User: A histidine supplies the only aromatic ring at this site on the target, a LexA repressor DNA-binding domain-containing protein from Clostridium. The binder is a 78-residue minibinder.

Target sequence: MLTEKQQEILDIIKNYIGKEKISPTVREIGKLAGLASTSSVHAHIERLERKGYIYRSSNCPRSIRIKDNI

Starting binder: SKEEEKKIAKELKEKFKEVKEKIRSLKGEDKKILRKLKEEAKKKVRKLMELLAGFPLIKDVAENFLSEIEDIFNELLQ

How do they meet?

Reply: The binder's third helix lies across the target's His44, Thr3, Gln6, the basic Lys5, Arg47 and Lys51, and a loop from Gly34 to Ser37. Its second helix reaches the target's Glu4. All structures and binding changes here are computed predictions, not measurements.

User: In the first round, how does the binder mutation Asp71Glu change binding?

Reply: It erodes predicted binding and is dropped. Asp71 hydrogen-bonds to the target's Gln6 and forms salt bridges with Arg47 and Lys51. Glutamate keeps the charge but yields no reliable docking, suggesting that the shorter reach matters.

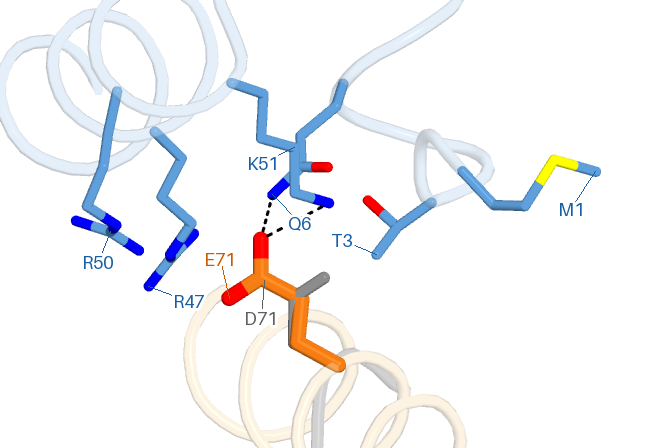
Asp71Glu near the target's Gln6, Arg47 and Lys51, with the old side chain gray, the new one orange and target residues blue. Here and below, any dashes link polar atoms that lie close in one sampled model; some don't hold up in repeat predictions, and the text doesn't count them.

User: Does Asp60Gln make the binder stick better?

Reply: No, predicted binding is far worse, so Asp60 stays. It rests against the target's Leu35, Ala36 and Ser37 and hydrogen-bonds to the backbone of the last two. With glutamine, the complex is uncertain. A compact carboxylate probably suits the loop's backbone NH groups better than a longer, neutral amide.

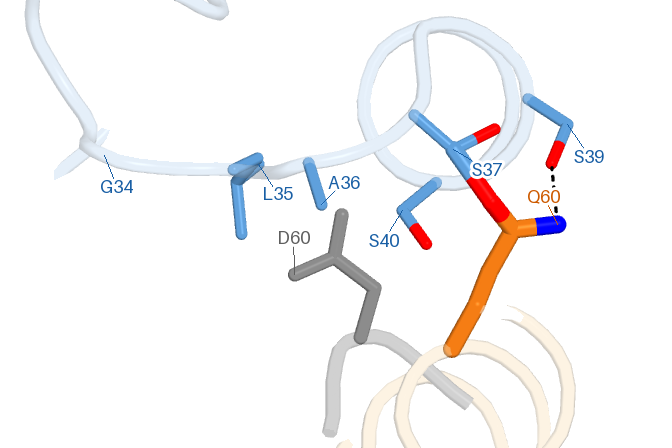
Asp60Gln beside the target's Leu35, Ala36 and Ser37.

User: How does Ser67Thr compare with the running best?

Reply: It probably matches it, and is not kept. Serine hydrogen-bonds to the target's Thr3 and Gln6. Threonine trades those bonds for packing against Thr3, Gln6, His44 and Arg47, apparently an even exchange.

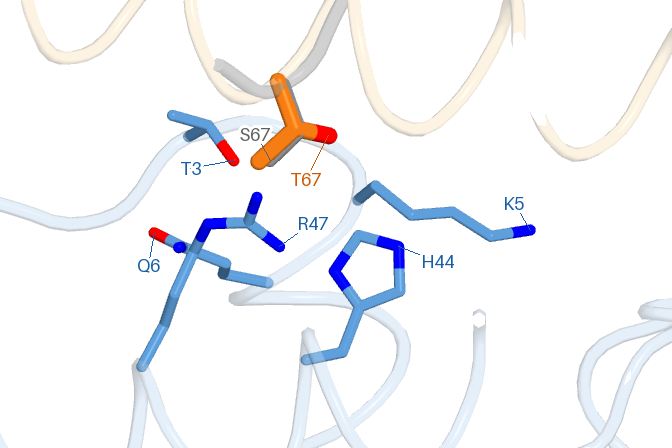
Ser67Thr among the target's Thr3, Gln6, His44 and Arg47.

User: What does Arg46Glu do?

Reply: It weakens modelled binding and is set aside. Arg46, on the second helix, forms a salt bridge with the target's Glu4. Reversing the charge presumably turns attraction into repulsion, and no dependable pose emerges.

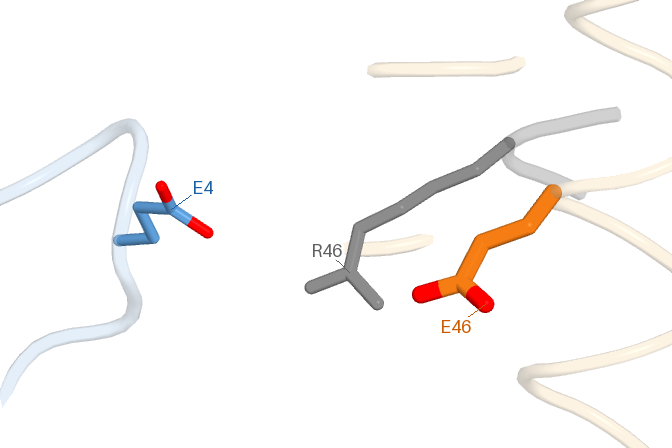
Arg46Glu with the target's Glu4.

User: Does Ser67Asp help?

Reply: Yes, it improves predicted binding and becomes the running best. Aspartate keeps serine's hydrogen bonds to the target's Thr3 and Gln6, packs against both and His44, and adds a salt bridge with Arg47. It likely succeeds by combining close fit, hydrogen bonding and complementary charge. Nearby, the binder's Glu63 trades its His44 hydrogen bond for a salt bridge with Lys5, and its Glu70 eases away from the like-charged Glu4.

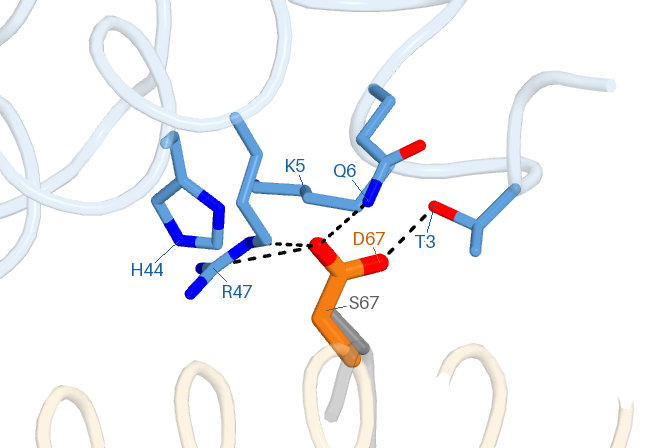
Ser67Asp among the target's Thr3, Gln6, His44 and Arg47.

User: How does Lys43Ala measure up?

Reply: It is expected to bind about as well as the running best, which stands. Neither lysine nor alanine at this second-helix position holds a contact with the target, so the long side chain seems dispensable for binding.

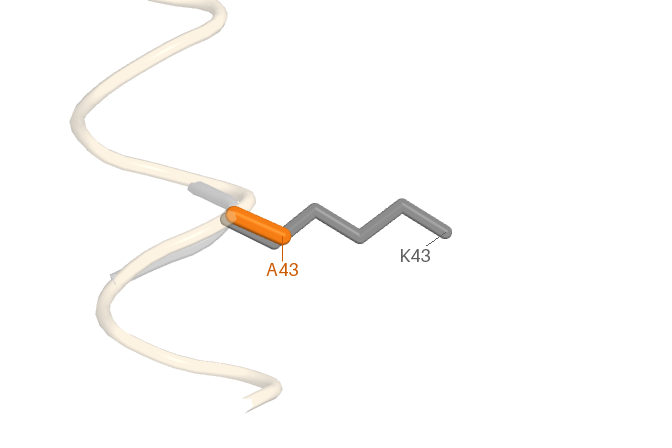
Lys43Ala, with no target residue close enough to draw.

User: What is the effect of Glu40Ile?

Reply: It boosts predicted binding and is carried forward. Neither side chain at this second-helix position steadily touches the target, so direct contacts do not explain the gain. Elsewhere, the binder's Lys42 regains a salt bridge with Glu4, seen in the starting design, while its Glu63 gives up the Lys5 bridge to pack against Leu35 and hydrogen-bond to His44. The helices may settle a little differently.

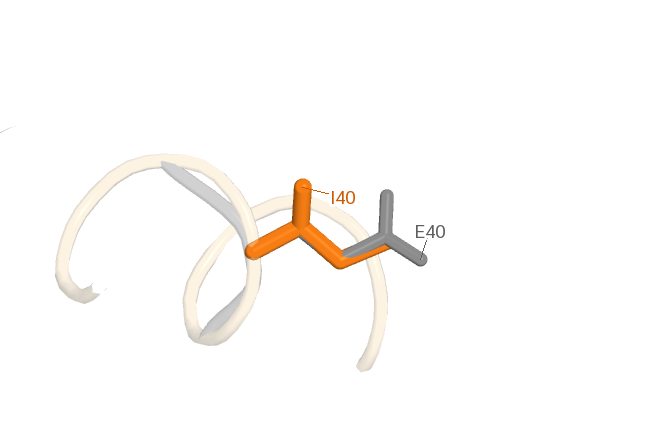
Glu40Ile, with the old binder laid onto the new pose and no target residue close enough to draw.

User: Does Arg46His + Glu63Arg tighten binding?

Reply: No, modelled binding is much worse, and both are discarded. Histidine fails to keep the salt bridge with the target's Glu4, and the binder's Lys42 loses its own. Arg63 gives up the Leu35 and His44 contacts and puts a positive charge beside the target's Lys5. Either mutation could hurt, and this round cannot separate them.

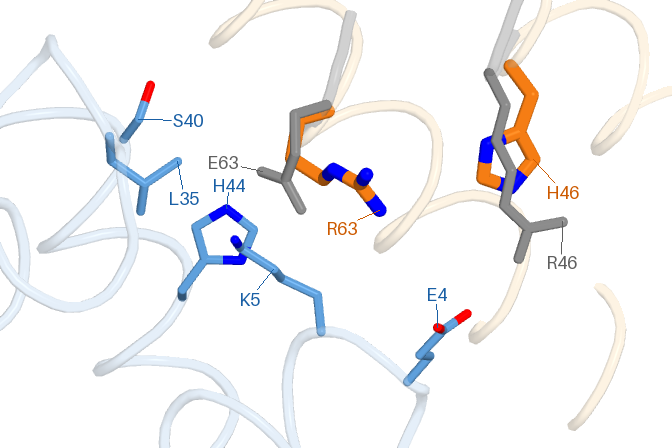
Glu63Arg + Arg46His with the target's Glu4, Lys5, Leu35 and His44.

User: How does Pro56Phe fare against the running best?

Reply: It probably underperforms, so proline stays. Both residues only graze the target's Ala36, and the binder's Glu63 loses its packing against Leu35. The contacts explain little, though proline may help shape the start of the third helix.

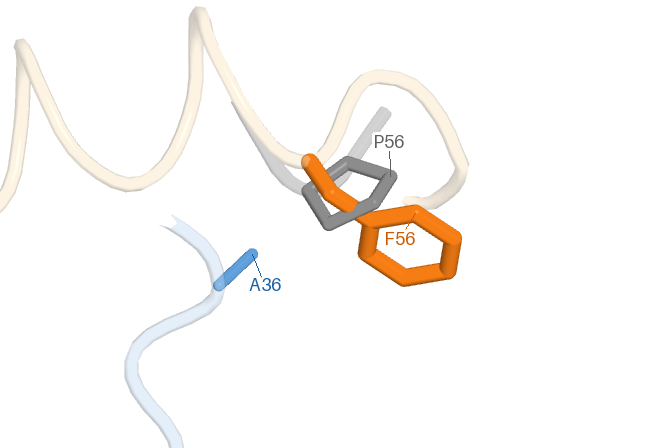
Pro56Phe near the target's Ala36.

User: How does Lys42Asp + Glu70Asp change binding?

Reply: It sharply erodes predicted binding, and neither is kept. In the running best, Lys42 pairs with the target's Glu4, while Glu70 lies against Thr3 and hydrogen-bonds to Glu4's backbone despite their like charges. The variant has no trustworthy pose. Asp42 may repel Glu4 and Asp70 may fall short of the backbone, but their shares are unknown.

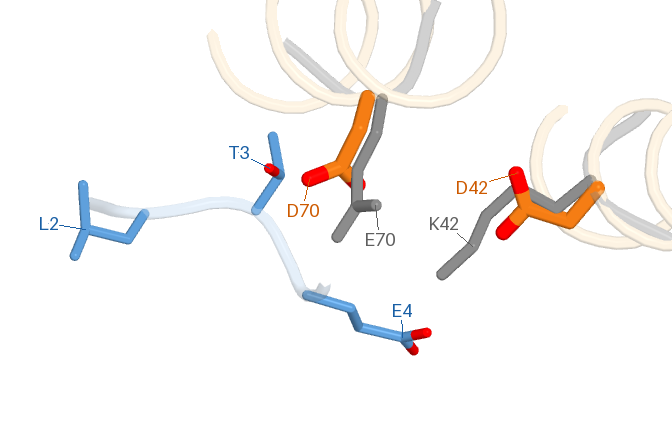
Glu70Asp + Lys42Asp near the target's Thr3 and Glu4, with the variant laid onto the earlier design's pose.

User: Is Glu63Tyr + Glu70Gln an improvement?

Reply: No, it makes predicted binding worse and is dropped. Tyr63 still touches the target's Lys5 but loses Leu35 and the His44 hydrogen bond. Gln70 stays against Thr3 and removes the like charge near Glu4, but loses the backbone hydrogen bond. The binder's Asp67 gains packing against Arg47, while its Lys42 loses the Glu4 bridge. Together, the losses seem to outweigh the gains.

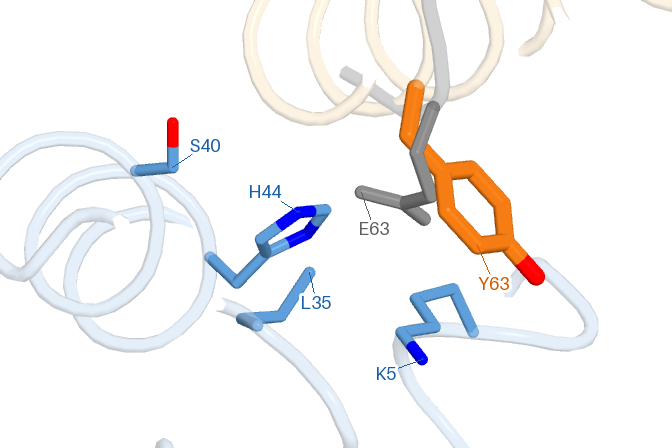
Glu63Tyr with the target's Lys5, Leu35 and His44.

User: How does Asp60Glu compare?

Reply: It probably falls far below the running best, so aspartate remains. Glutamate keeps the loop packing and backbone hydrogen bonds, and even adds a bond to the target's Ser40, while the binder's Asp67 gains one to His44. However, the binder's Leu57 leaves Ala36 and Ser37, and its Glu63 leaves Leu35. The longer side chain may push the helix off the loop, although the contacts hardly account for so large a drop.

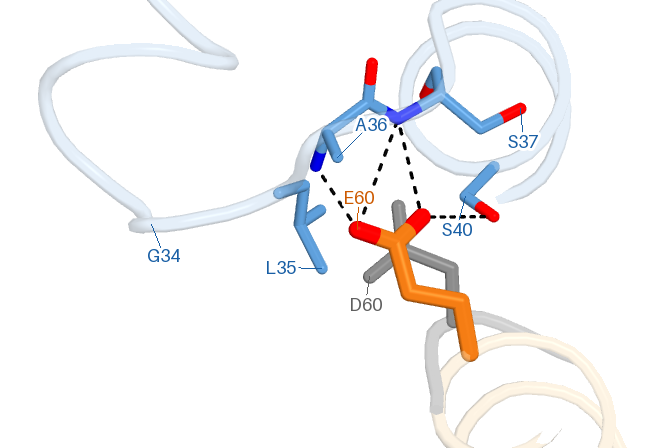
Asp60Glu beside the target's Leu35, Ala36, Ser37 and Ser40.

User: What does Arg46Asn + Asn64Leu do?

Reply: It lowers expected binding, and the running best stands. Asn46 loses the salt bridge with the target's Glu4, as does the binder's Lys42. Leu64 trades a hydrogen bond to Arg47 for packing against the target's Ala43 and His44. The binder's Glu63 swings from Leu35 and His44 to a Lys5 salt bridge, and its Lys13 gains a hydrogen bond to Ser39. Neither mutation can be blamed alone.

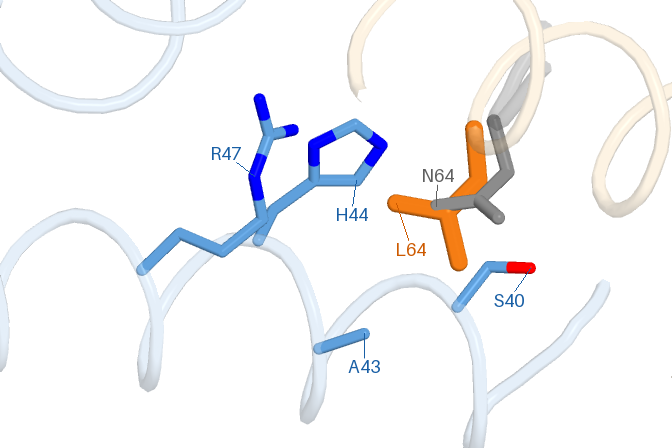
Asn64Leu with the target's Ser40, Ala43, His44 and Arg47.

User: Does Lys59Arg make it stick better?

Reply: Yes, predicted binding improves, giving a new running best. Lysine, on the third helix, has no lasting target contact, and arginine only brushes Gly34. Next door, the binder's Asp60 exchanges packing on Ser37 for another hydrogen bond to it and settles against the target's Ser40. That better seating may be the benefit. The binder's Leu57 leaves the loop here too, so its contacts appear expendable.

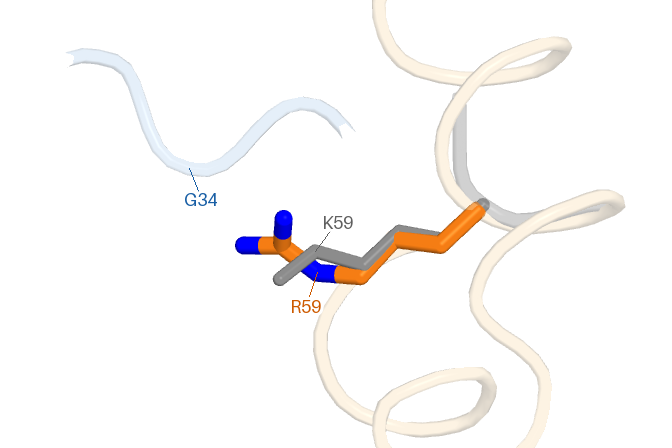
Lys59Arg near the target's Gly34.

User: How does Asp60Met + Asp67Ser stand against that design?

Reply: It probably underperforms by a wide margin, and is rejected. No reliable complex is predicted. Methionine cannot reproduce Asp60's hydrogen bonds to the target loop, and serine cannot form Asp67's salt bridge with Arg47. Earlier single mutations favor aspartate at both positions, so both changes plausibly contribute.

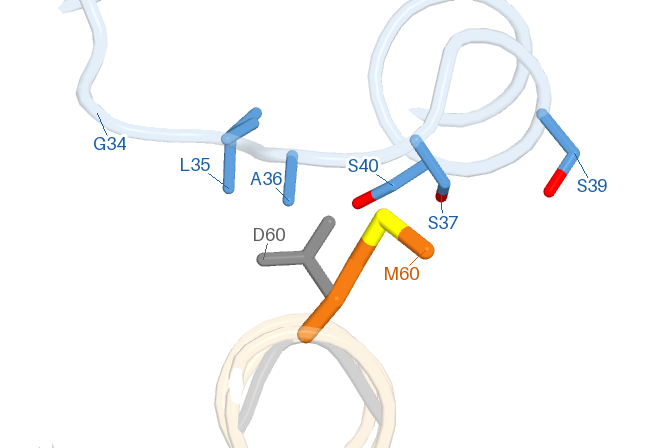
Asp60Met by the target's Leu35, Ala36, Ser37 and Ser40, with the variant laid onto the earlier design's pose.

User: How does Arg46Lys + Leu77Ile change binding?

Reply: It boosts modelled binding, and both mutations are kept. Lysine preserves arginine's salt bridge with the target's Glu4. Position 77, near the end of the third helix, has no steady target contact with either side chain. The contacts do not explain the gain, and neither mutation can take the credit alone.

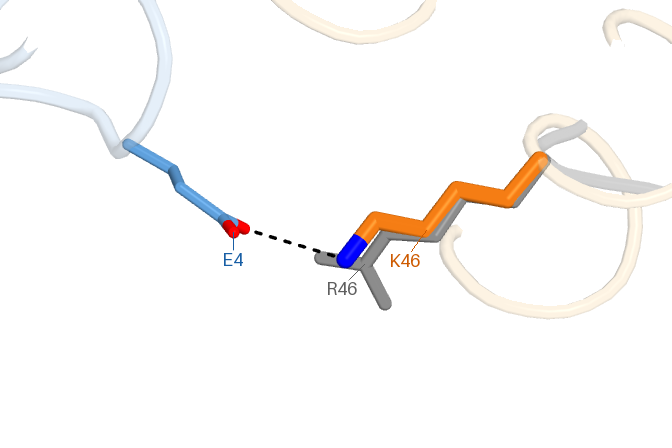
Arg46Lys with the target's Glu4.

User: Which design is best overall?

Reply: The one carrying Glu40Ile + Arg46Lys + Lys59Arg + Ser67Asp + Leu77Ile. It is predicted to bind far better than the starting design, with a confidently modelled interface.

Final binder: SKEEEKKIAKELKEKFKEVKEKIRSLKGEDKKILRKLKEIAKKKVKKLMELLAGFPLIRDVAENFLDEIEDIFNELIQ

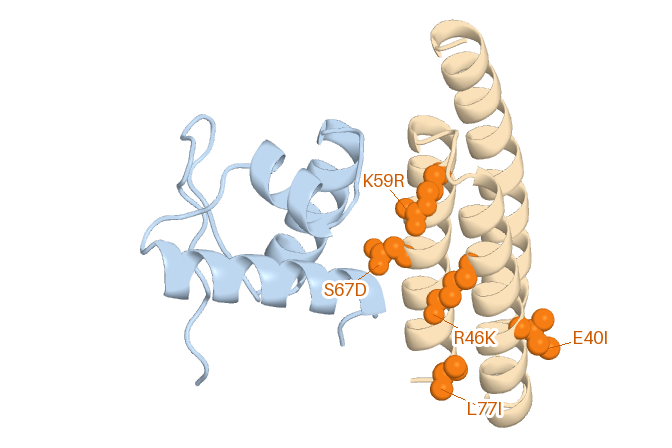
The whole final complex, with the target pale blue, the binder pale orange and side chains that differ from the start as orange spheres.

User: What does this target want from a binder?

Reply: The predictions favor an acidic helix face with short side chains in key places. The binder's Asp60 grips the backbone of Ala36 and Ser37, its Asp67 links Thr3, Gln6, His44 and Arg47, and its Asp71 reaches Gln6 and Lys51. Around them, the binder's Glu63 hydrogen-bonds to His44, Asn64 and Glu68 engage Arg47, and Glu70 meets Thr3 and the backbone of Glu4, though these positions are never tested singly.

On the second helix, the predictions favor positive side chains at 42 and 46 facing the target's Glu4. Isoleucine at 40 and arginine at 59 also help, apparently indirectly.

They argue against lengthening the aspartate at 60 or 71, even with its charge intact, against phenylalanine at 56 and against an acid at 46. Less certainly, since the evidence comes from paired mutations, they also disfavor an acid at 42 and a positive charge at 63, beside the target's Lys5.